# Fitting a nanobody to an acidic acyl carrier protein

The acyl carrier protein of Pseudomonas is small and rich in carboxylates, which are costly to strip of water. A binder has to find enough nonpolar surface to bury while leaving those charges solvated or giving them partners.

Target sequence: MDNVEERLNKVIAEQLGIEEADVITTANFETDLSADDLDITEIVISAERVFGITLDGDQVENVKTVNDLLVLVREKSPK

Starting nanobody (VHH) sequence: QVQLQESGGGLVQAGGSLRLSCAASGSSPSFTFAGWYRQAPGKQREFVAISSDDRTYYAGSVKGRFTISRDNAKNTVYLQMNSLEPEDTAVYYCNVKLTGDYYWGQGTQVTVSA

Folding the sequences together gives this model.
Amino acid sequence: MDNVEERLNKVIAEQLGIEEADVITTANFETDLSADDLDITEIVISAERVFGITLDGDQVENVKTVNDLLVLVREKSPK
Amino acid sequence: QVQLQESGGGLVQAGGSLRLSCAASGSSPSFTFAGWYRQAPGKQREFVAISSDDRTYYAGSVKGRFTISRDNAKNTVYLQMNSLEPEDTAVYYCNVKLTGDYYWGQGTQVTVSA
């Protein structure tokens, strides 16, 4: 687990009120983590702030799993 | 308690425009988050447009046609919907975050006829 993944899992866990260990990379936000559209939106916004990145609505719309967001964060993160 | 008043929905022909409004009443500061979601019959509710801080997000299906805006002095969020298509037919819900809590409107029906 690299630093980006660890930091993202912390963001997700804080938003959802769950343990970081429960944030599994393959988990579906809605069906596995019981996140609704609002939870997912707040997670994305928090990730933008934590990682200093900007995501567009098309990218946000397609985030379904933890891995979906992790890929975007890695792609968009500055060095 | 905060109450949200949605307005501006209705029936419009394809290619037409509508402007939705969602005003918060009660004791509240400026919105920290405001958004619009929609739900068509038999489908899950989907994201339409979100305004948070100085960032805005649009679903790909509405980008370029819809514009979200806010008037924080009036605690009101708007959705300007242009070039409407029958596929935009849904109940539209506003959602706002005030003082750390989220509030949902009751929904307003938008129907776009061919």

Nothing here is measured: both the structures and the effects on binding are computed predictions. Numbering runs sequentially along each chain and follows no antibody scheme. Each variant is built on and compared with the reference, the best design so far. Replacements are always in the binder, and target residues are labelled as such. The first reference is the starting design, which the model cannot place reliably on the target.

## 1. I50->Y and Y102->W

Replacements I50->Y, Y102->W | predicted affinity: DOWN. Both add aromatic bulk, in CDR2 and CDR3 respectively. Neither the reference nor the variant docks convincingly, so contacts cannot explain the decline.

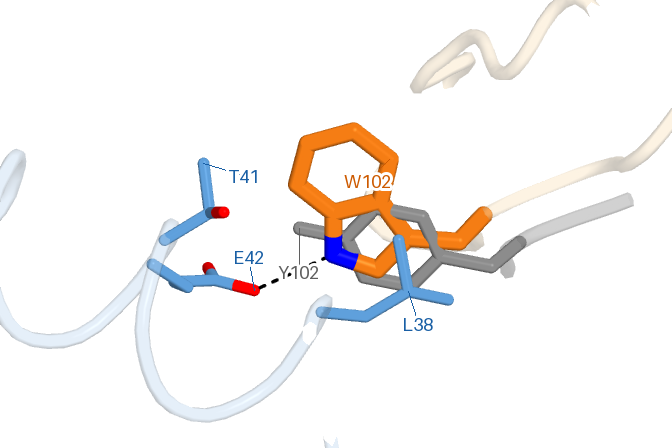
Y102->W near target L38, T41 and E42, with the old side chain gray, the new one orange and target residues blue. Dashes in these pictures mark polar contacts in a single prediction; a bond that most other predictions lack is treated as absent in the text.

## 2. I50->G and D53->Y

For I50->G with D53->Y, the model expects binding to fall. CDR2 loses a branched hydrophobic side chain and trades a carboxylate for a phenol. The pose stays uncertain, and the two effects cannot be separated.

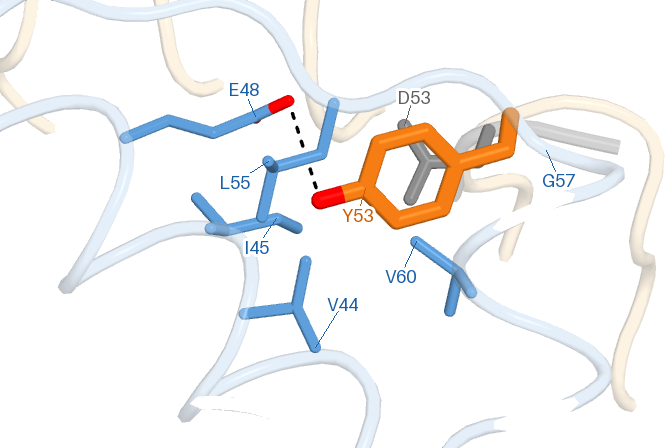
D53->Y near target V44, I45 and E48, with the old binder laid onto the new pose.

## 3. Y58->R and A59->N

The pair under evaluation is Y58->R with A59->N, and the result is a looser predicted binder than the reference. This stretch of CDR2 becomes more polar and gains a positive charge, but no dependable interface emerges.

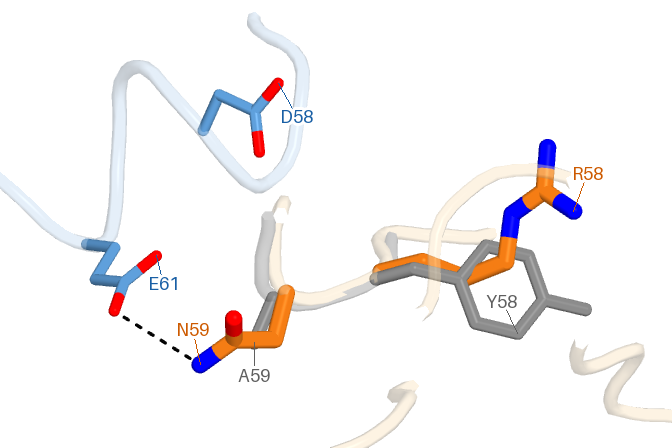
Y58->R and A59->N near target D58 and E61.

## 4. K97->Y

Replacement K97->Y | predicted affinity: DOWN. Removing a positive charge from CDR3 may weaken attraction to an acidic target. Without a trustworthy pose, that is only an inference from composition.

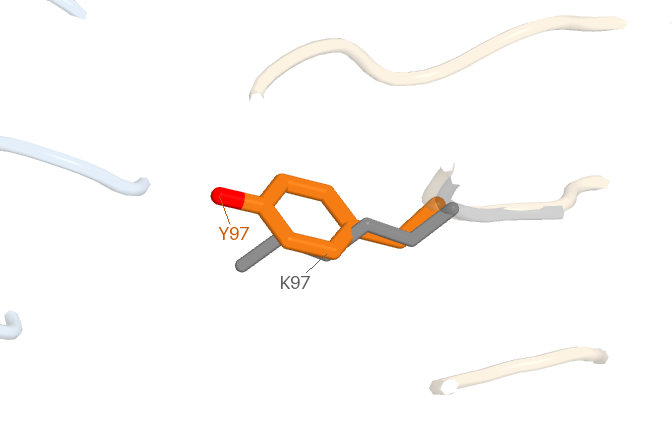
K97->Y, with the old binder laid onto the new pose and no target residue close enough to draw.

## 5. F33->L and Y57->L

For F33->L with Y57->L, binding is expected to weaken. Aromatic rings in CDR1 and CDR2 give way to smaller aliphatic side chains. The placement remains unresolved, and neither replacement can be blamed individually.

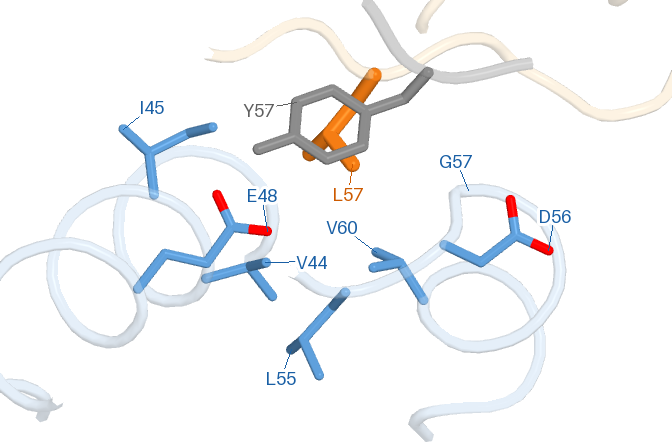
Y57->L near target V44, I45, G57 and V60.

## 6. Y58->R

Here Y58->R is evaluated alone, and the variant is predicted to bind more loosely than the reference. There are no reliable contacts to interpret, but an extra positive charge in CDR2 is apparently not enough, even against so acidic a protein.

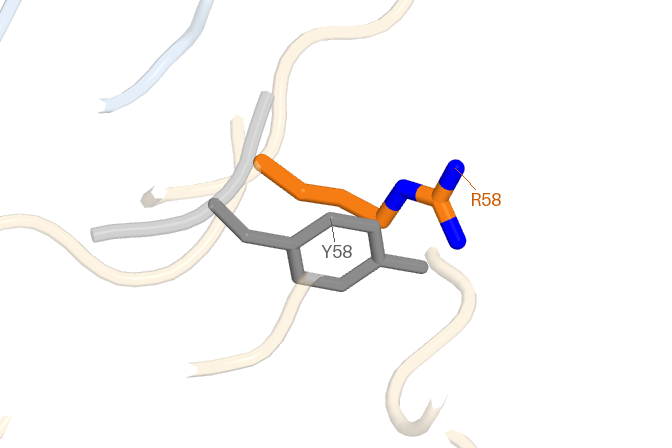
Y58->R, with no target residue close enough to draw.

## 7. Y102->F

Replacement Y102->F | predicted affinity: DOWN. The CDR3 ring stays and its hydroxyl goes. A polar group may be useful here, although the docking is too uncertain to identify a partner.

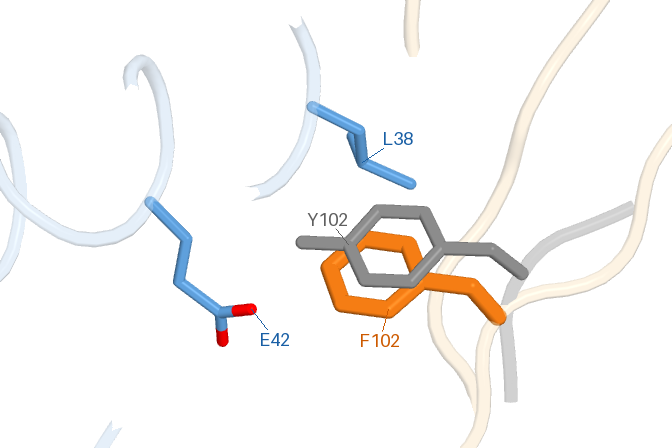
Y102->F near target L38 and E42.

## 8. D53->F and R55->Y

For D53->F with R55->Y, the model expects a drop in binding. Two oppositely charged CDR2 residues become aromatic, and the added nonpolar surface yields no settled pose to explain the result. The starting design is still the reference.

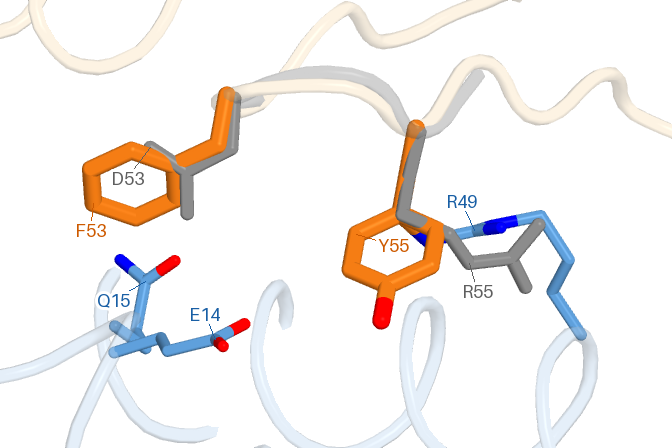
D53->F and R55->Y near target E14, Q15 and R49, with the old binder laid onto the new pose.

## 9. Y57->L and Y102->H

This variant combines Y57->L with Y102->H, and it is a far tighter predicted binder than the reference. The model now places the nanobody with confidence. In CDR2, L57 rests against target G57. In CDR3, H102 lies against target L38 and E42 and forms a hydrogen bond to the latter.

Glycine leaves room for a close approach by leucine, while an imidazole can both cover nonpolar atoms and donate to a carboxylate. Either could contribute, and neither is isolated: Y57->L also appears in the unfavorable variant 5, alongside F33->L. Both replacements are carried forward as the new reference.

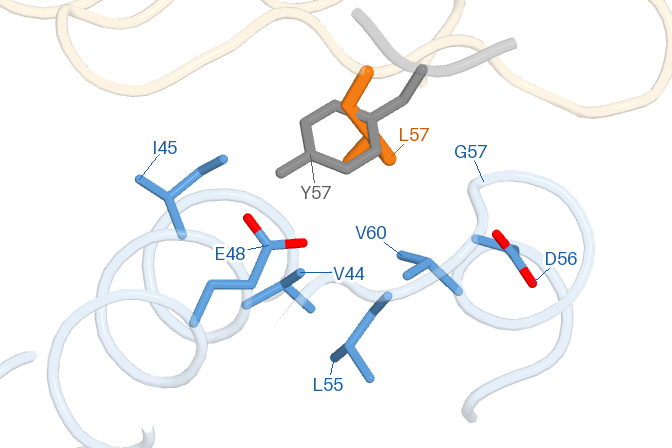
Y57->L with target V44, I45, G57 and V60 around it.

## 10. R55->S

Replacement R55->S | predicted affinity: about FLAT. In CDR2, R55 forms a salt bridge with target E48 and a hydrogen bond to the backbone of target L55. Serine gives up both and touches target I45 instead.

The pose also shifts. Binder F33 leaves target L38 for target Q15 and I45, and binder I50 reaches target E42, while framework contacts with target D37 and E30 are lost. The gains and losses seem to cancel, and the reference is unchanged.

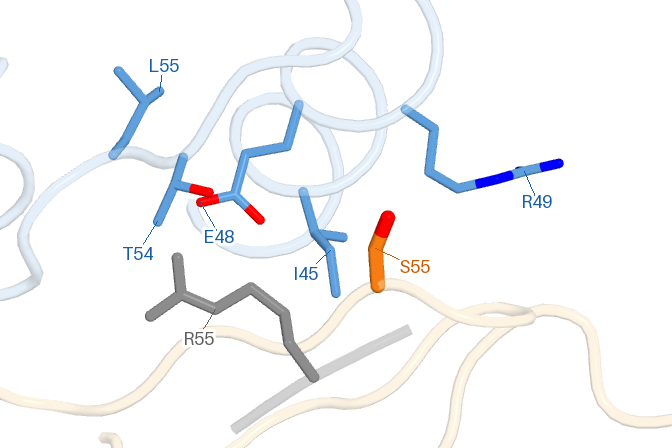
R55->S near target I45, E48 and L55.

## 11. Y58->I

For Y58->I, the model expects binding to rise. Both side chains only graze target G57 and D58, so direct contacts do not explain the gain. Elsewhere in CDR2, the salt bridge to target R49 passes from binder D54 to D53, which suggests an indirect effect on how the loop sits. This variant becomes the reference.

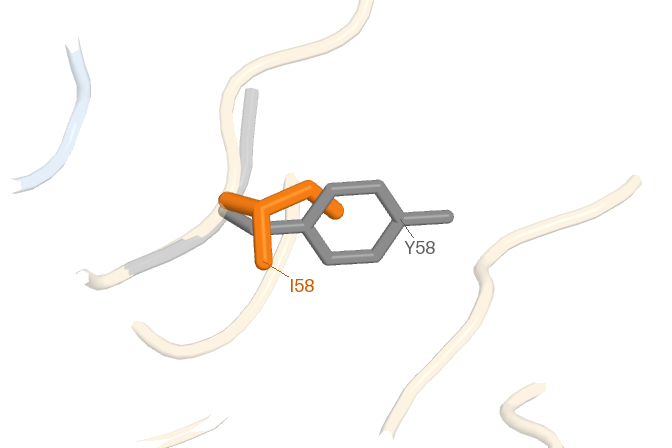
Y58->I, with no target residue near enough to be shown.

## 12. A59->R and N95->M

Under evaluation are A59->R and N95->M, which give a looser predicted binder than the reference. In CDR2, A59 only brushes the target, whereas R59 makes a salt bridge with target E61. In CDR3, M95 contacts target L38 just as asparagine does.

Binder F33 gains target I45, but the bridge from binder D53 to target R49 disappears. The new ion pair may not repay that loss, or methionine may fit less well. Neither replacement is kept.

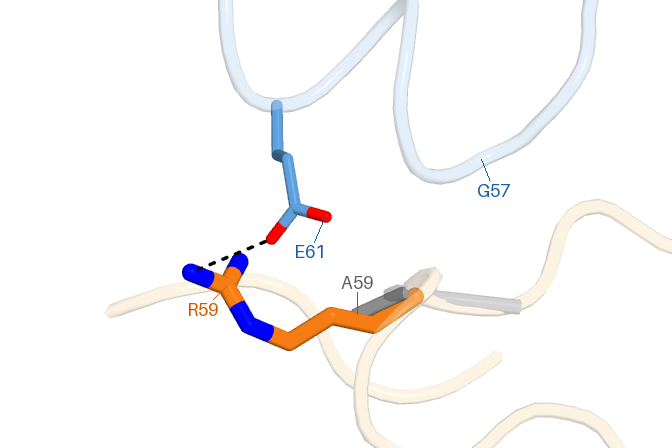
A59->R near target G57 and E61.

## 13. F33->Y and S52->I

Replacements F33->Y, S52->I | predicted affinity: sharply DOWN. In CDR1, F33 covers target L38 and E42, while tyrosine covers target L38 and I45. In CDR2, I52 reaches only target I45, as serine already does. Binder R55 loses its packing against target E48, and binder L57 picks up target D56.

The added hydroxyl may be hard to accommodate, or the beta-branched isoleucine may crowd the loop. The pair does not distinguish these explanations, and the reference stands.

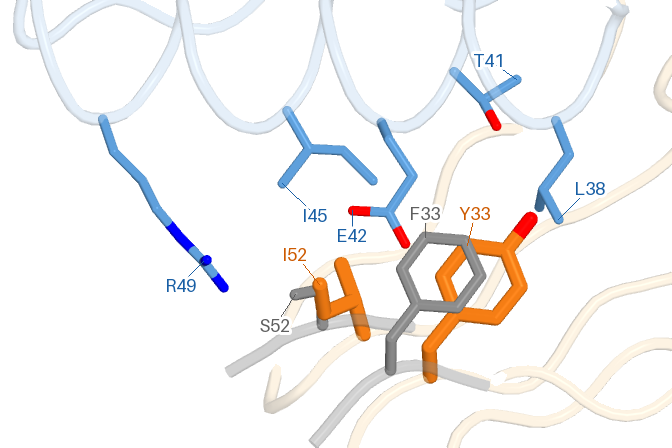
F33->Y and S52->I near target L38, E42, I45 and R49.

## 14. S52->L and R55->S

For S52->L with R55->S, binding is expected to strengthen. Where S52 meets only target I45, leucine extends along the helix over target I45, S46 and R49. S55 again exchanges the polar contacts of arginine for target I45. Binder F33, D53 and L57 gain packing against target I45, R49 and V44 respectively, although some framework contacts with target D36 and D37 go.

R55->S alone is roughly neutral on an earlier reference, so leucine is the likelier source of the gain, perhaps helped by the room that serine leaves. Both enter the new reference.

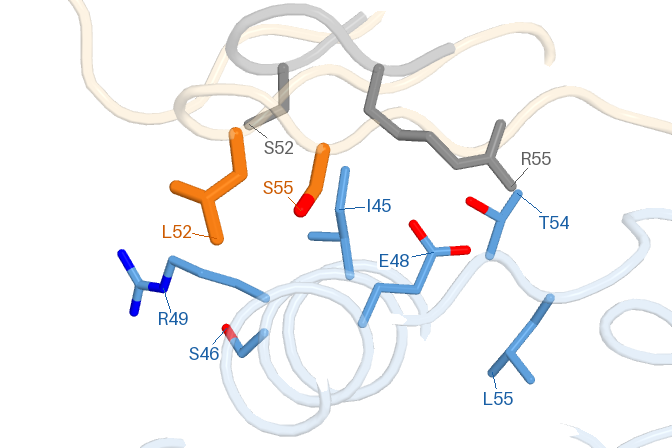
S52->L and R55->S near target I45, S46, E48 and R49.

## 15. F33->W and D53->S

The variant carrying F33->W and D53->S is a far looser predicted binder than the reference. Tryptophan keeps the partners of phenylalanine and adds target T41. S53 loses the salt bridge to target R49 and finds no stable substitute.

Framework contacts with target D36 and D37 return, but binder L52 slips off target S46 and R49, and binder S55 leaves target I45. A larger ring may push CDR2 away, or the missing charge may release it. The variant is not retained.

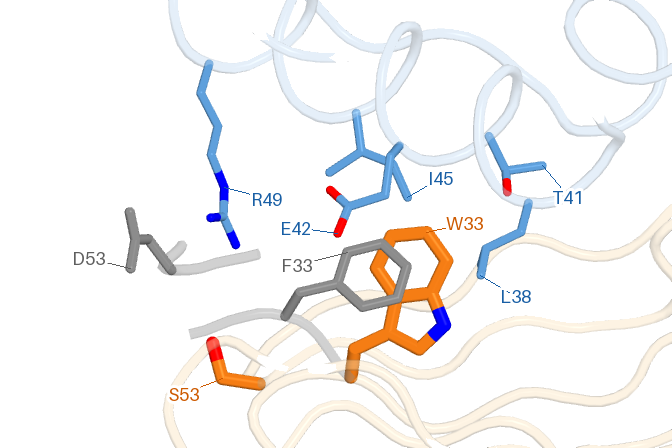
F33->W and D53->S near target L38, T41, I45 and R49.

## 16. N95->V and H102->Q

Replacements N95->V, H102->Q | predicted affinity: steeply DOWN. Both CDR3 positions still touch target L38, but glutamine does not reproduce the hydrogen bond from histidine to target E42. Binder K97 gains packing against that glutamate. The lost bond is a plausible cause, though a poor fit of valine cannot be excluded. The reference is unchanged.

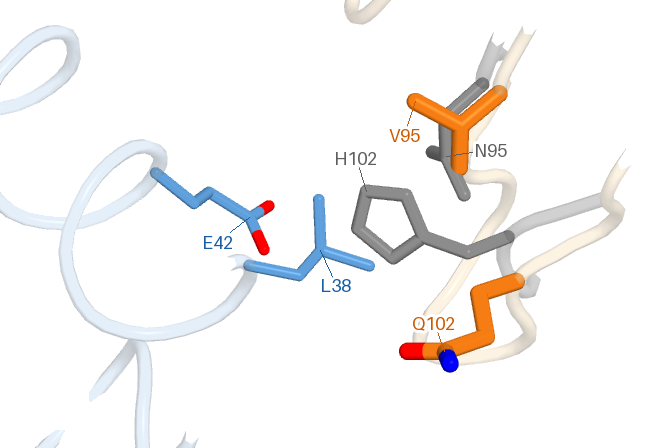
N95->V and H102->Q near target L38 and E42.

## 17. L52->G and D53->N

For L52->G with D53->N, the model expects a large fall in binding. Glycine leaves only a faint contact with target I45, and asparagine, similar in size to aspartate but neutral, does not hold target R49. Binder F33 also loses target L38, and binder F47 loses target V60. Removing packing and charge together probably loosens the wider interface, and neither replacement is kept.

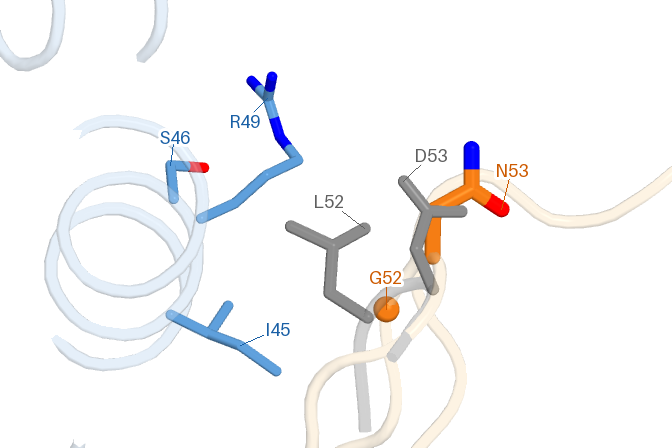
L52->G and D53->N near target I45, S46 and R49.

## The final design and what the target wants

The best design is variant 14, which carries S52->L, R55->S, Y57->L, Y58->I and Y102->H. It has a confidently modelled interface and is predicted to bind far better than the start.

Final sequence: QVQLQESGGGLVQAGGSLRLSCAASGSSPSFTFAGWYRQAPGKQREFVAISLDDSTLIAGSVKGRFTISRDNAKNTVYLQMNSLEPEDTAVYYCNVKLTGDHYWGQGTQVTVSA

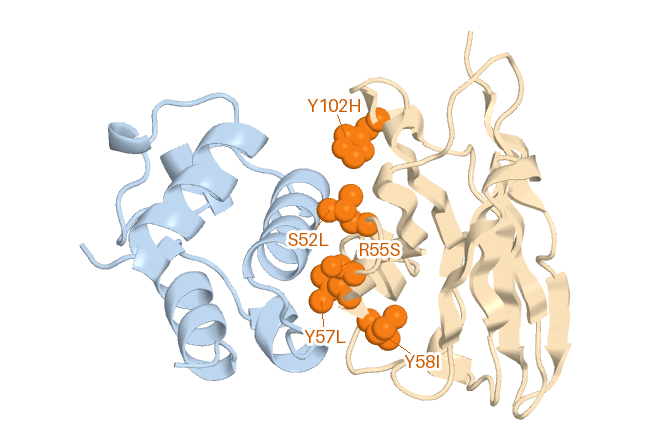
The whole final complex, with the target pale blue, the binder pale orange and side chains that differ from the start as orange spheres.

The predictions favor covering the hydrophobic residues of the target's helices. Target L38 is surrounded by binder F33, Y37, N95, H102 and W104, and target I45 by binder F33, I50, L52 and S55. Binder L57 covers target V44 and V60, while framework F47 spans target T41, G57, V60 and E61. The preferred binder has phenylalanine at 33, leucine at 52 and 57, and isoleucine at 58 despite its minimal contact. A small serine suffices at 55.

They also favor specific partners for nearby polar groups: a carboxylate at binder 53 for target R49, and a histidine donor at 102 with a cation at 97 for target E42. In the framework, R45 pairs with target D37 and Y37 hydrogen bonds to target T41.

The changes to avoid are enlarging binder F33, neutralizing D53, truncating L52 and replacing H102 with glutamine, with the caveat that each is seen only alongside another replacement. Variants adding arginine at binder 58 or 59 also fare worse, so the predictions favor well-placed charges over simply making the binder more positive.